Substitutions in a nanobody against holo-[acyl-carrier-protein] synthase

The target was holo-[acyl-carrier-protein] synthase from an unclassified Helicobacter: MFEVGIDLIHISRIKDASLKYGEHFLRRFLNEDELKLVTLESNINYQKVAGVWALKEACAKALKTGIGRELSFHDMVYFKTSSAPNLTLSPRALEKFKVKKISVSLSHDKDLLIAICNIFKD

The starting nanobody, numbered sequentially along its chain, was: DVQLQASGGGSVQAGGSLRLSCVASQNIFRNAVMGWYRQVPGSQRERVALIGRSDTYYAGSVEGRFTISRDNAKNSIYLQMNNLKPEDSAVYYCRAFGTDEYWGQGTQVTVSS

In silico complex, binder last:
Amino acid sequence: MFEVGIDLIHISRIKDASLKYGEHFLRRFLNEDELKLVTLESNINYQKVAGVWALKEACAKALKTGIGRELSFHDMVYFKTSSAPNLTLSPRALEKFKVKKISVSLSHDKDLLIAICNIFKD
Amino acid sequence: DVQLQASGGGSVQAGGSLRLSCVASQNIFRNAVMGWYRQVPGSQRERVALIGRSDTYYAGSVEGRFTISRDNAKNSIYLQMNNLKPEDSAVYYCRAFGTDEYWGQGTQVTVSS
Repeated sequence: MFEVGIDLIHISRIKDASLKYGEHFLRRFLNEDELKLVTLESNINYQKVAGVWALKEACAKALKTGIGRELSFHDMVYFKTSSAPNLTLSPRALEKFKVKKISVSLSHDKDLLIAICNIFKD
Repeated sequence: DVQLQASGGGSVQAGGSLRLSCVASQNIFRNAVMGWYRQVPGSQRERVALIGRSDTYYAGSVEGRFTISRDNAKNSIYLQMNNLKPEDSAVYYCRAFGTDEYWGQGTQVTVSS
């Protein structure tokens, strides 16, 4: 079975929240490895932060759930291969949602960023 | 060029133990949730155990008897199978959840009465 989710955001909204709430905000939805991917020598790349946020939101939409008790931000794990964005799920979420494969893509223009997440289920 | 390589299968009496190993290439292992599946001829592959960065999942039929673990230095996962039963007999496959479907070659486990 094949499901799709899309999220559209303004990068500036993510930047404003990050500046207002600091590292506490970032750690709410990023694990340590993800934080390293969006940081260069203590400088945060807010476009990359927005990308990870939008990917996780798109994934939740593809799974037809909200982010909360059933699927947390930390159940979704962002990583890169050869500069391409990727997303996988925790063992708990893979089993709960019967996920076989995930395919994602990002695009941005100025302040707008869109994420798409395709999920193939058993 | 082998991306996932499974080993450790064999024949054992009921009640015995086996340890399966799966070595992955670093580019697959570093970011993946990995796991073990098994298949009896004529059936679909069934999920046995999964391991992520800090969490695990076990099928109900093996919980308490099987333990999945990982060794990041060796890019490997293991399945320790204790108190084996004849119904555990199957071909066991390791899998990585990455950008594509990555499967190892199977390793046969045979448990006799």

All structures, and all judgments of whether binding rose, fell or held steady, were computed rather than measured.

The first trial combined N31R in CDR1 with I51F and D55T in CDR2, and computed binding went down. The binder's N31 had rested against target F79, while D55 lay against target P91 and I51 only grazed it. The variant could not be placed reliably, so no single cause emerged. The starting design remained the template, the best design so far.

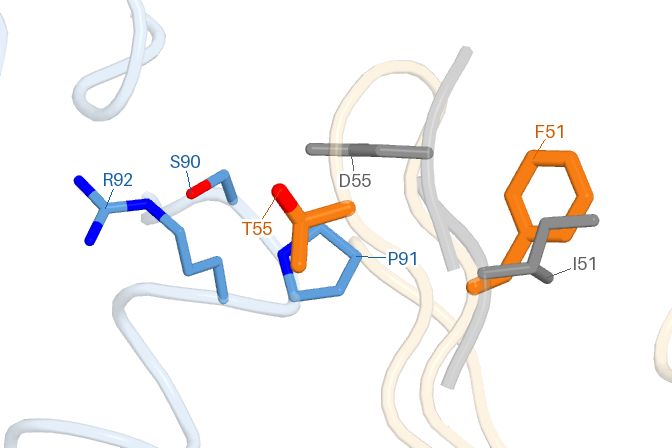
D55T and I51F are shown near target S90, P91 and R92, with the variant laid onto the earlier pose, old side chains in gray, new ones in orange and target residues in blue. Each close-up shows one of several predicted models, with close polar atoms joined by dashes; the text goes by what most predictions agree on, which may be fewer bonds.

Next came F29Y in CDR1, which left computed binding about the same. The phenylalanine had made no lasting contact, whereas the tyrosine settled against target F79. The binder gained polar contacts, including a salt bridge from R30 to target D33, but its N31 and T99 lost their packing against target F79 and N86. These changes may have cancelled out, and the substitution was not kept.

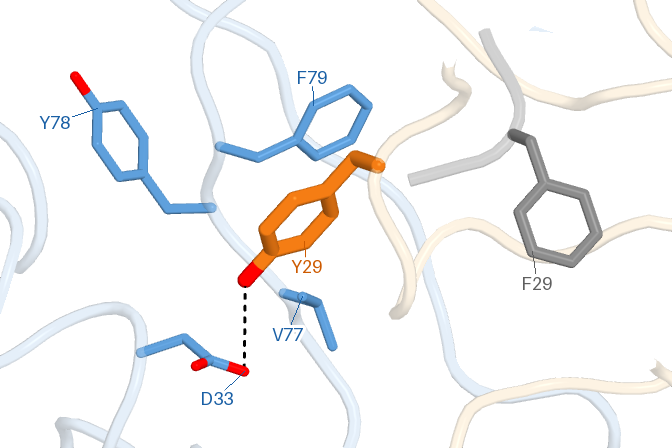
F29Y is shown with target D33, V77, Y78 and F79, with the old binder laid onto the new pose.

For T99S in CDR3, the predicted effect was positive. Threonine had packed against target N86, while serine, a methyl group smaller, only brushed that residue and others nearby. However, the backbone of the binder's F97 gained a hydrogen bond to target T88, so the smaller side chain may have let the loop settle differently. This variant became the template.

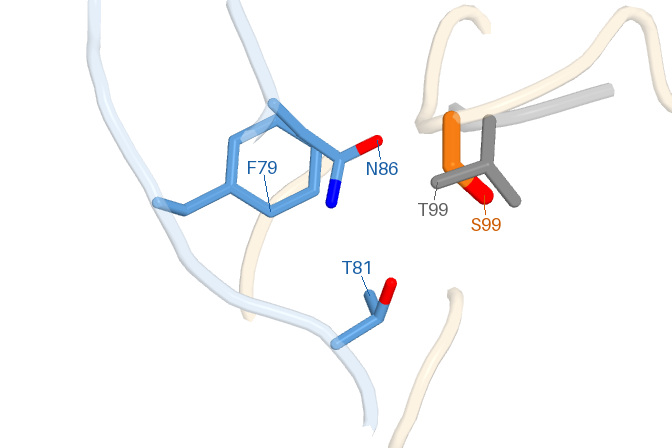
T99S is shown beside target F79, T81 and N86.

Y57F in CDR2 was then tried with F97L and D100A in CDR3, and computed binding fell. The pose shifted, although F57 still lay against target E95, and L97 met target L94 and K100. Position 97 lost its backbone hydrogen bond to target T88, and alanine could not replace the aspartate's salt bridge to target K101. Either loss could have mattered, and the template stayed.

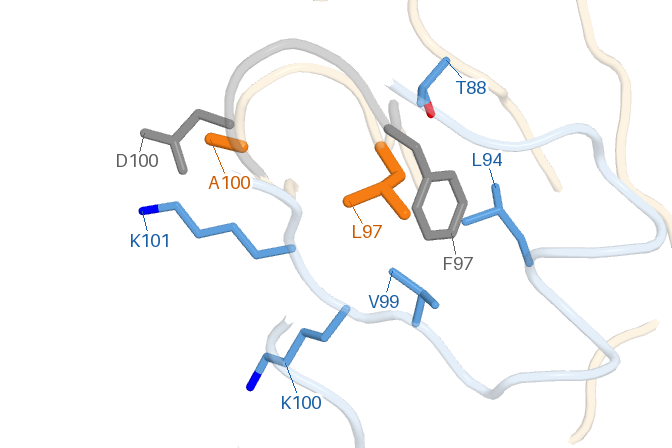
F97L and D100A are shown with target T88, L94, V99, K100 and K101.

Combining V33A in CDR1 with L50F and I51Y in CDR2 had a strongly negative predicted effect. The binder's V33 had covered target P91 and L94, with L50 also against P91 and I51 at its fringe. No dependable pose emerged. Shrinking one side chain while enlarging two may have spoiled a close hydrophobic fit, and all three were dropped.

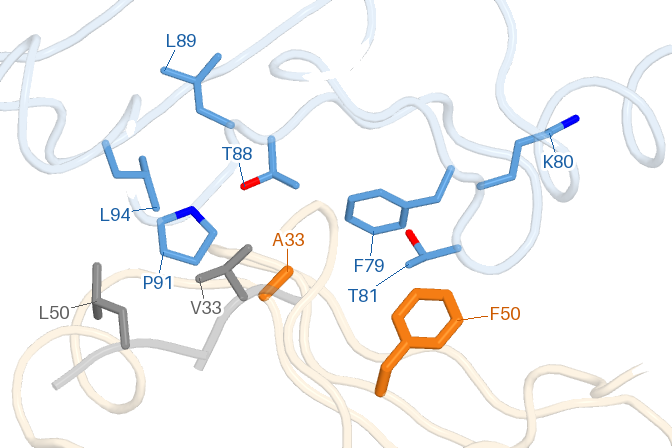
V33A and L50F are shown among target F79, K80, T81, T88, L89, P91 and L94.

With G98I in CDR3, the predicted effect was roughly neutral. Glycine had scarcely reached target F79, whereas isoleucine packed against the ring and hydrogen bonded through its backbone to target T88. The binder's F97 gained packing but gave up its own bond to T88, and one salt bridge appeared elsewhere as another vanished. This looked like an even exchange, and the template kept its glycine.

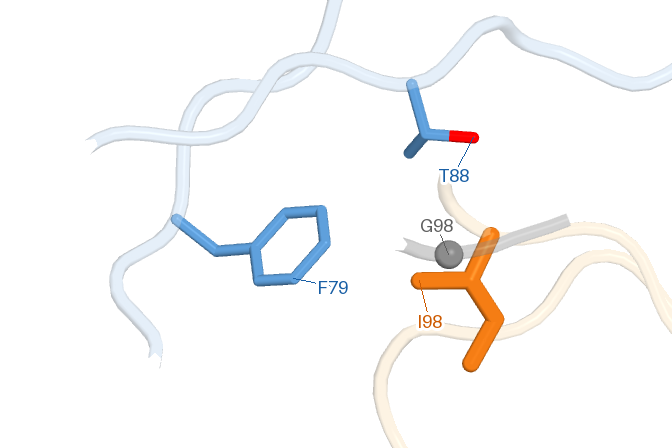
G98I is shown with target F79 and T88.

The following trial put F97Y, S99T and D100A into CDR3, and computed binding dropped. Y97 stayed against target L94, and T99 formed hydrogen bonds to target N86. Yet the backbone bond to target T88 and the salt bridge to target K101 both disappeared, as in the earlier trial containing D100A. Those losses may have outweighed new packing by CDR1, though neither trial isolated them. Nothing was carried forward.

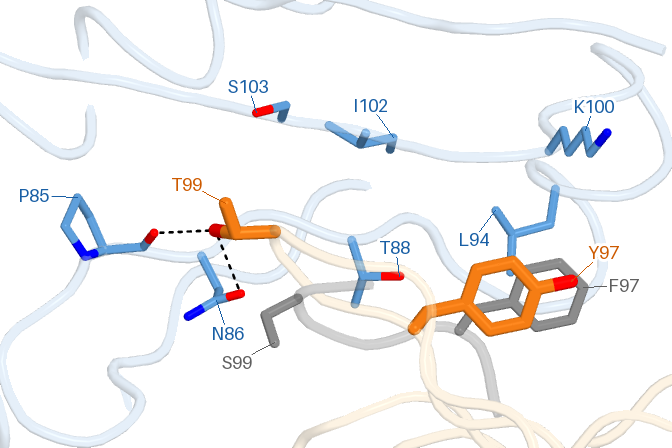
F97Y and S99T are shown with target P85, N86, T88, L94, K100, I102 and S103.

L50H, alone in CDR2, sent computed binding sharply down. Leucine had sat against target P91, and with histidine the binder found no convincing placement. A proline ring offers a nonpolar surface, which probably suited leucine much better than a polar imidazole. The leucine stayed.

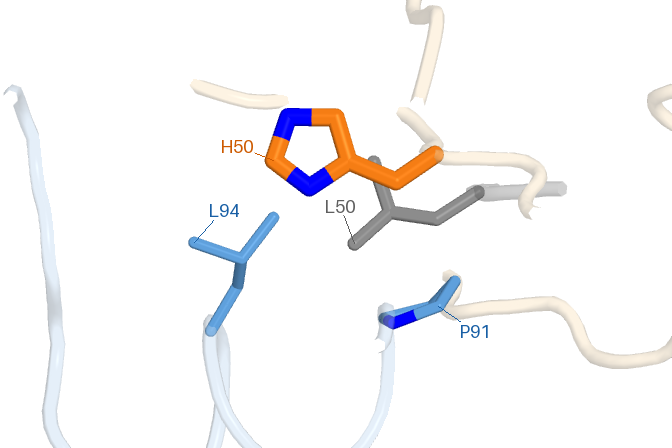
L50H is shown beside target P91 and L94.

In CDR3, E101S had a large negative predicted effect. The glutamate had both lain along target K100 and paired with its charge. Serine is short and neutral, so it presumably could do neither job, although the variant's pose was too uncertain to confirm this. The template was unchanged.

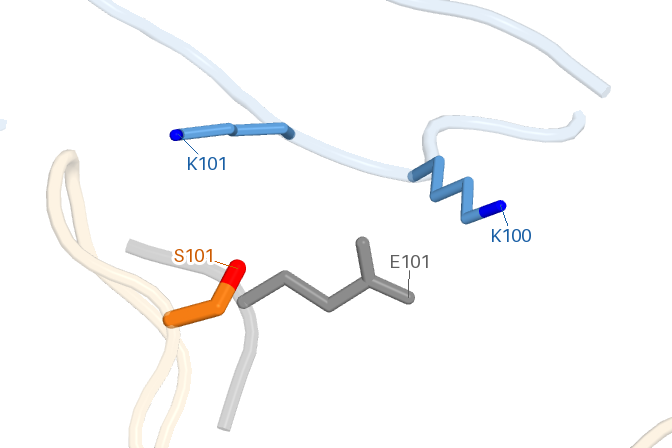
E101S is shown with target K100 and K101.

Then F29Y in CDR1 was combined with G98I and S99T in CDR3, and computed binding went up. In a shifted pose, all three new residues packed against target F79, which their predecessors had at most grazed. The backbone of I98 bonded to target T88, while T99 met target N86 and made a backbone-to-backbone hydrogen bond with target I102. The binder's R95 also gained a hydrogen bond to the backbone of target V99.

F29Y and G98I had each been neutral alone, and serine had earlier outperformed threonine. The benefit therefore seemed to depend on the combination, perhaps because the three side chains enclosed the aromatic ring together while CDR3 lined up with the target's strands. All three entered the template.

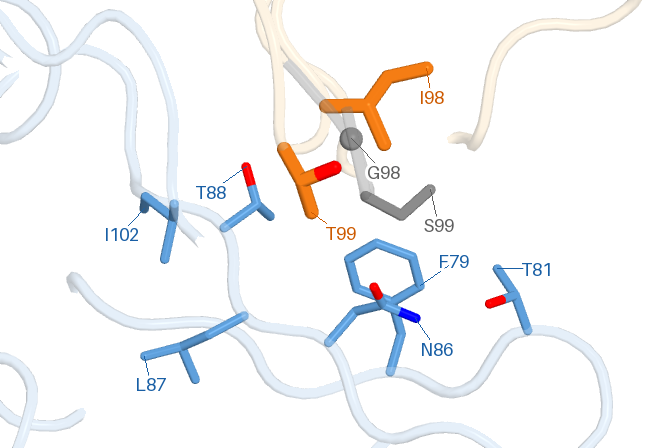
S99T and G98I are shown with target F79, T81, N86, L87, T88 and I102.

Y29A, Y57F and D100L, one in each CDR, lowered computed binding greatly. The original residues had packed against target F79, E95 and K101 respectively, and the variant had no trustworthy pose. Removing an aromatic ring beside F79 and an acid beside a lysine were both plausible causes, but they could not be separated. The set was discarded.

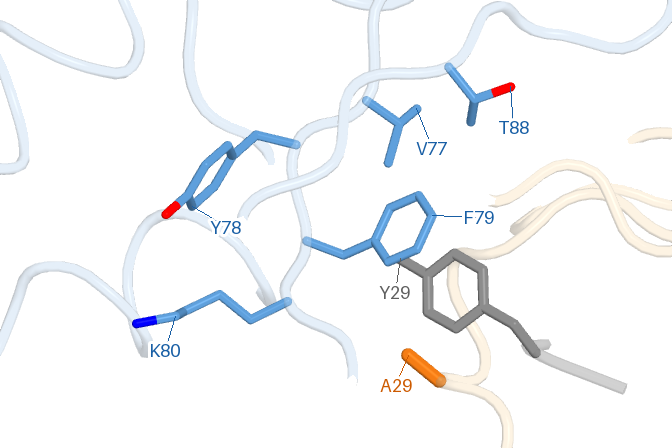
Y29A is shown near target V77, Y78, F79, K80 and T88.

The predicted effect of R53Y in CDR2 was strongly negative. Arginine had formed a salt bridge with target D33. Tyrosine instead lay against the target's N31 and D33 and hydrogen bonded to the latter's backbone. Contacts around target E95 were rearranged, and the binder's R95 and T99 lost their hold on target V99 and F79. The new contacts apparently did not repay the lost charge pair and the disturbance, so arginine stayed.

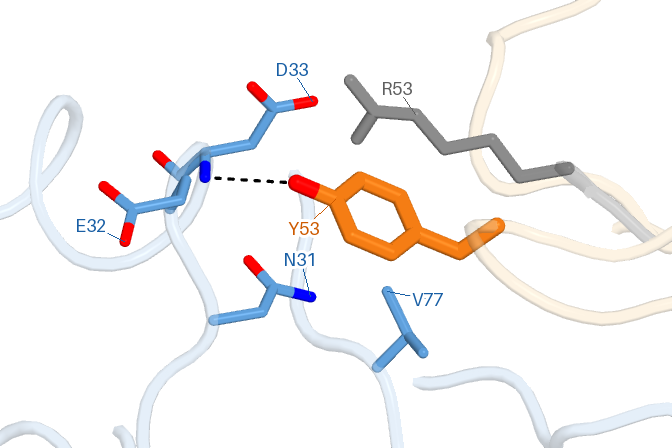
R53Y is shown with target N31, E32, D33 and V77.

At the same position, R53S brought computed binding down. Serine made no persistent contact, so this position's salt bridge to target D33 was gone, and the binder's Y57 also left target E95. The penalty was milder than with tyrosine, suggesting that losing the charge carried one cost and accommodating a ring added another. The template was retained.

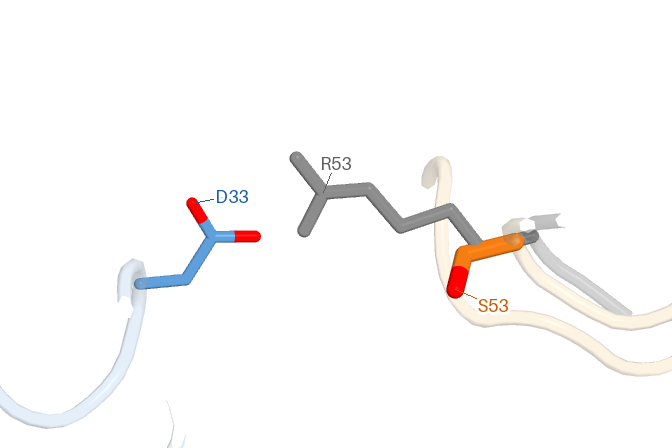
R53S is shown beside target D33.

When L50N in CDR2 was joined by R95T and T99L in CDR3, computed binding fell steeply. L50 had covered target P91, R95 had bonded to the backbone of target V99, and T99 had engaged target F79, N86 and I102. No reliable complex was predicted. A polar residue at position 50 recalled L50H, but any of the three could have contributed, and none was kept.

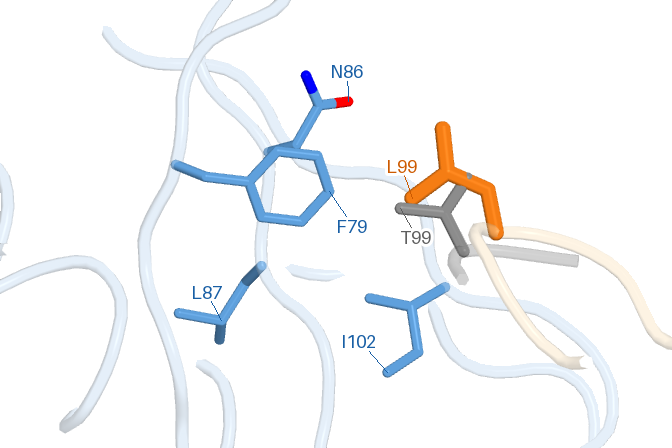
T99L is shown with target F79, N86, L87 and I102.

Y57K in CDR2, together with D100I and E101R in CDR3, had a heavily negative predicted effect. Y57 had rested on target E95, and the two acids had lain against target K101 and K100. The variant could not be positioned with confidence and was set aside. Removing both acids and bringing an arginine toward the lysines may have turned attraction into repulsion.

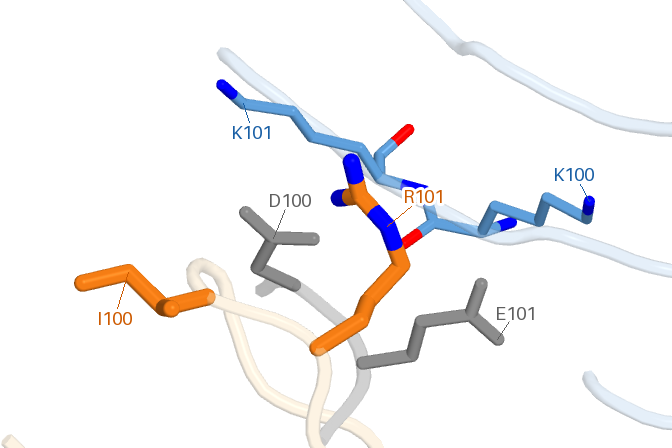
E101R and D100I are shown near target K100 and K101, with the variant laid onto the earlier pose.

Y57D, on its own in CDR2, raised computed binding. Tyrosine had packed against target E95, whereas aspartate only skimmed target P91, R92 and E95. The contacts did not explain the gain. A negative charge near R92 might have helped, but no salt bridge formed there. The aspartate joined the template.

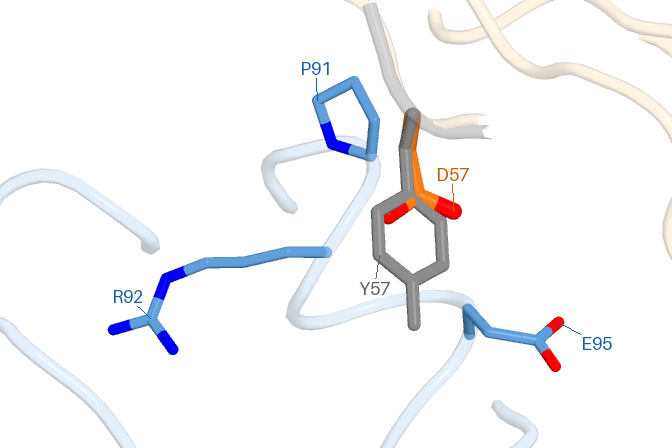
Y57D is shown with target P91, R92 and E95.

With L50P in CDR2, computed binding declined. Proline hardly reached target P91, where leucine had fitted closely. The binder's Y37 gained a hydrogen bond to target E95, but its V33 left target S90, and its R47 and D100 lost salt bridges to target E95 and K101. Nonpolar character alone seemed insufficient without leucine's reach or backbone freedom, and leucine was kept.

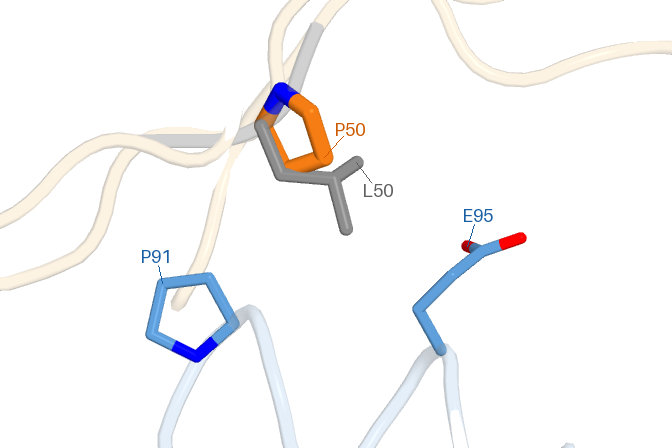
L50P is shown beside target P91 and E95.

For R53P in CDR2, the predicted effect was negative. Arginine's salt bridge to target D33 vanished, and proline made no stable contact in its place. As with serine and tyrosine, the missing positive charge was a likely cause, and the template stood.

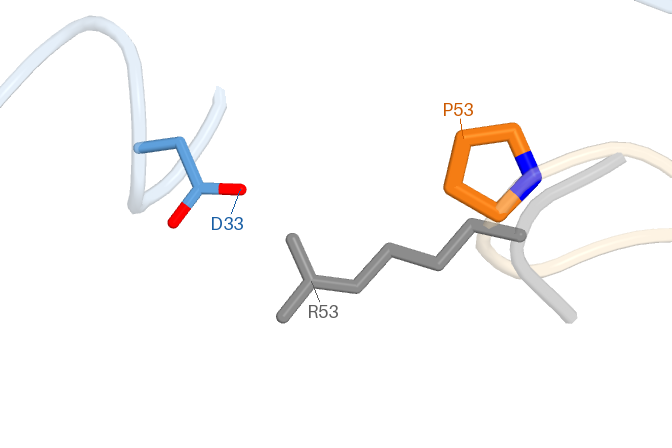
R53P is shown with target D33.

The best design overall carried F29Y, Y57D and G98I, with position 99 back at its original threonine. Its computed binding was far above that of the start, and its interface was predicted with confidence. Its sequence was: DVQLQASGGGSVQAGGSLRLSCVASQNIYRNAVMGWYRQVPGSQRERVALIGRSDTDYAGSVEGRFTISRDNAKNSIYLQMNNLKPEDSAVYYCRAFITDEYWGQGTQVTVSS

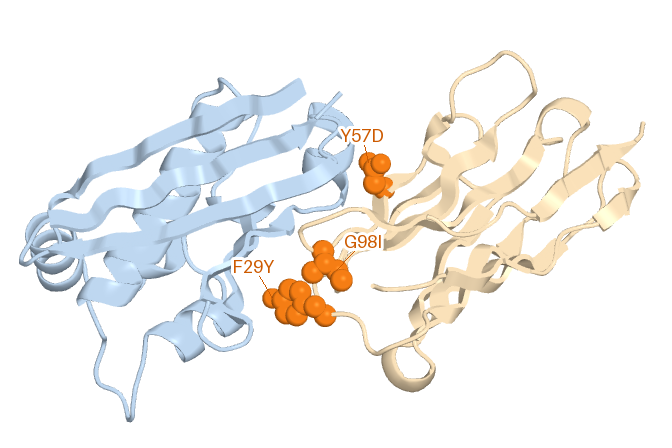
The whole final complex is shown with the target in pale blue, the binder in pale orange and the side chains that differ from the start as orange spheres.

Taken together, the predictions favored a binder that covered two nonpolar patches. Around target F79, they favored aromatic Y29 with branched I98 and T99 as a group, supported by CDR3 backbone hydrogen bonds to target T88, K100 and I102. Against the helix bearing target P91 and L94, the best design kept hydrophobic V33, L50 and F97, with the clearest evidence for leucine at position 50.

Around those patches, the predictions favored complementary charges: the binder's R53 facing target D33, its E101 beside target K100 and, less certainly because it was never changed alone, its D100 facing target K101. At binder position 57 they preferred a small acid to tyrosine, despite its lighter contact. They argued against a polar residue or proline at position 50, against giving up the arginine at 53, and against stripping the acids from CDR3.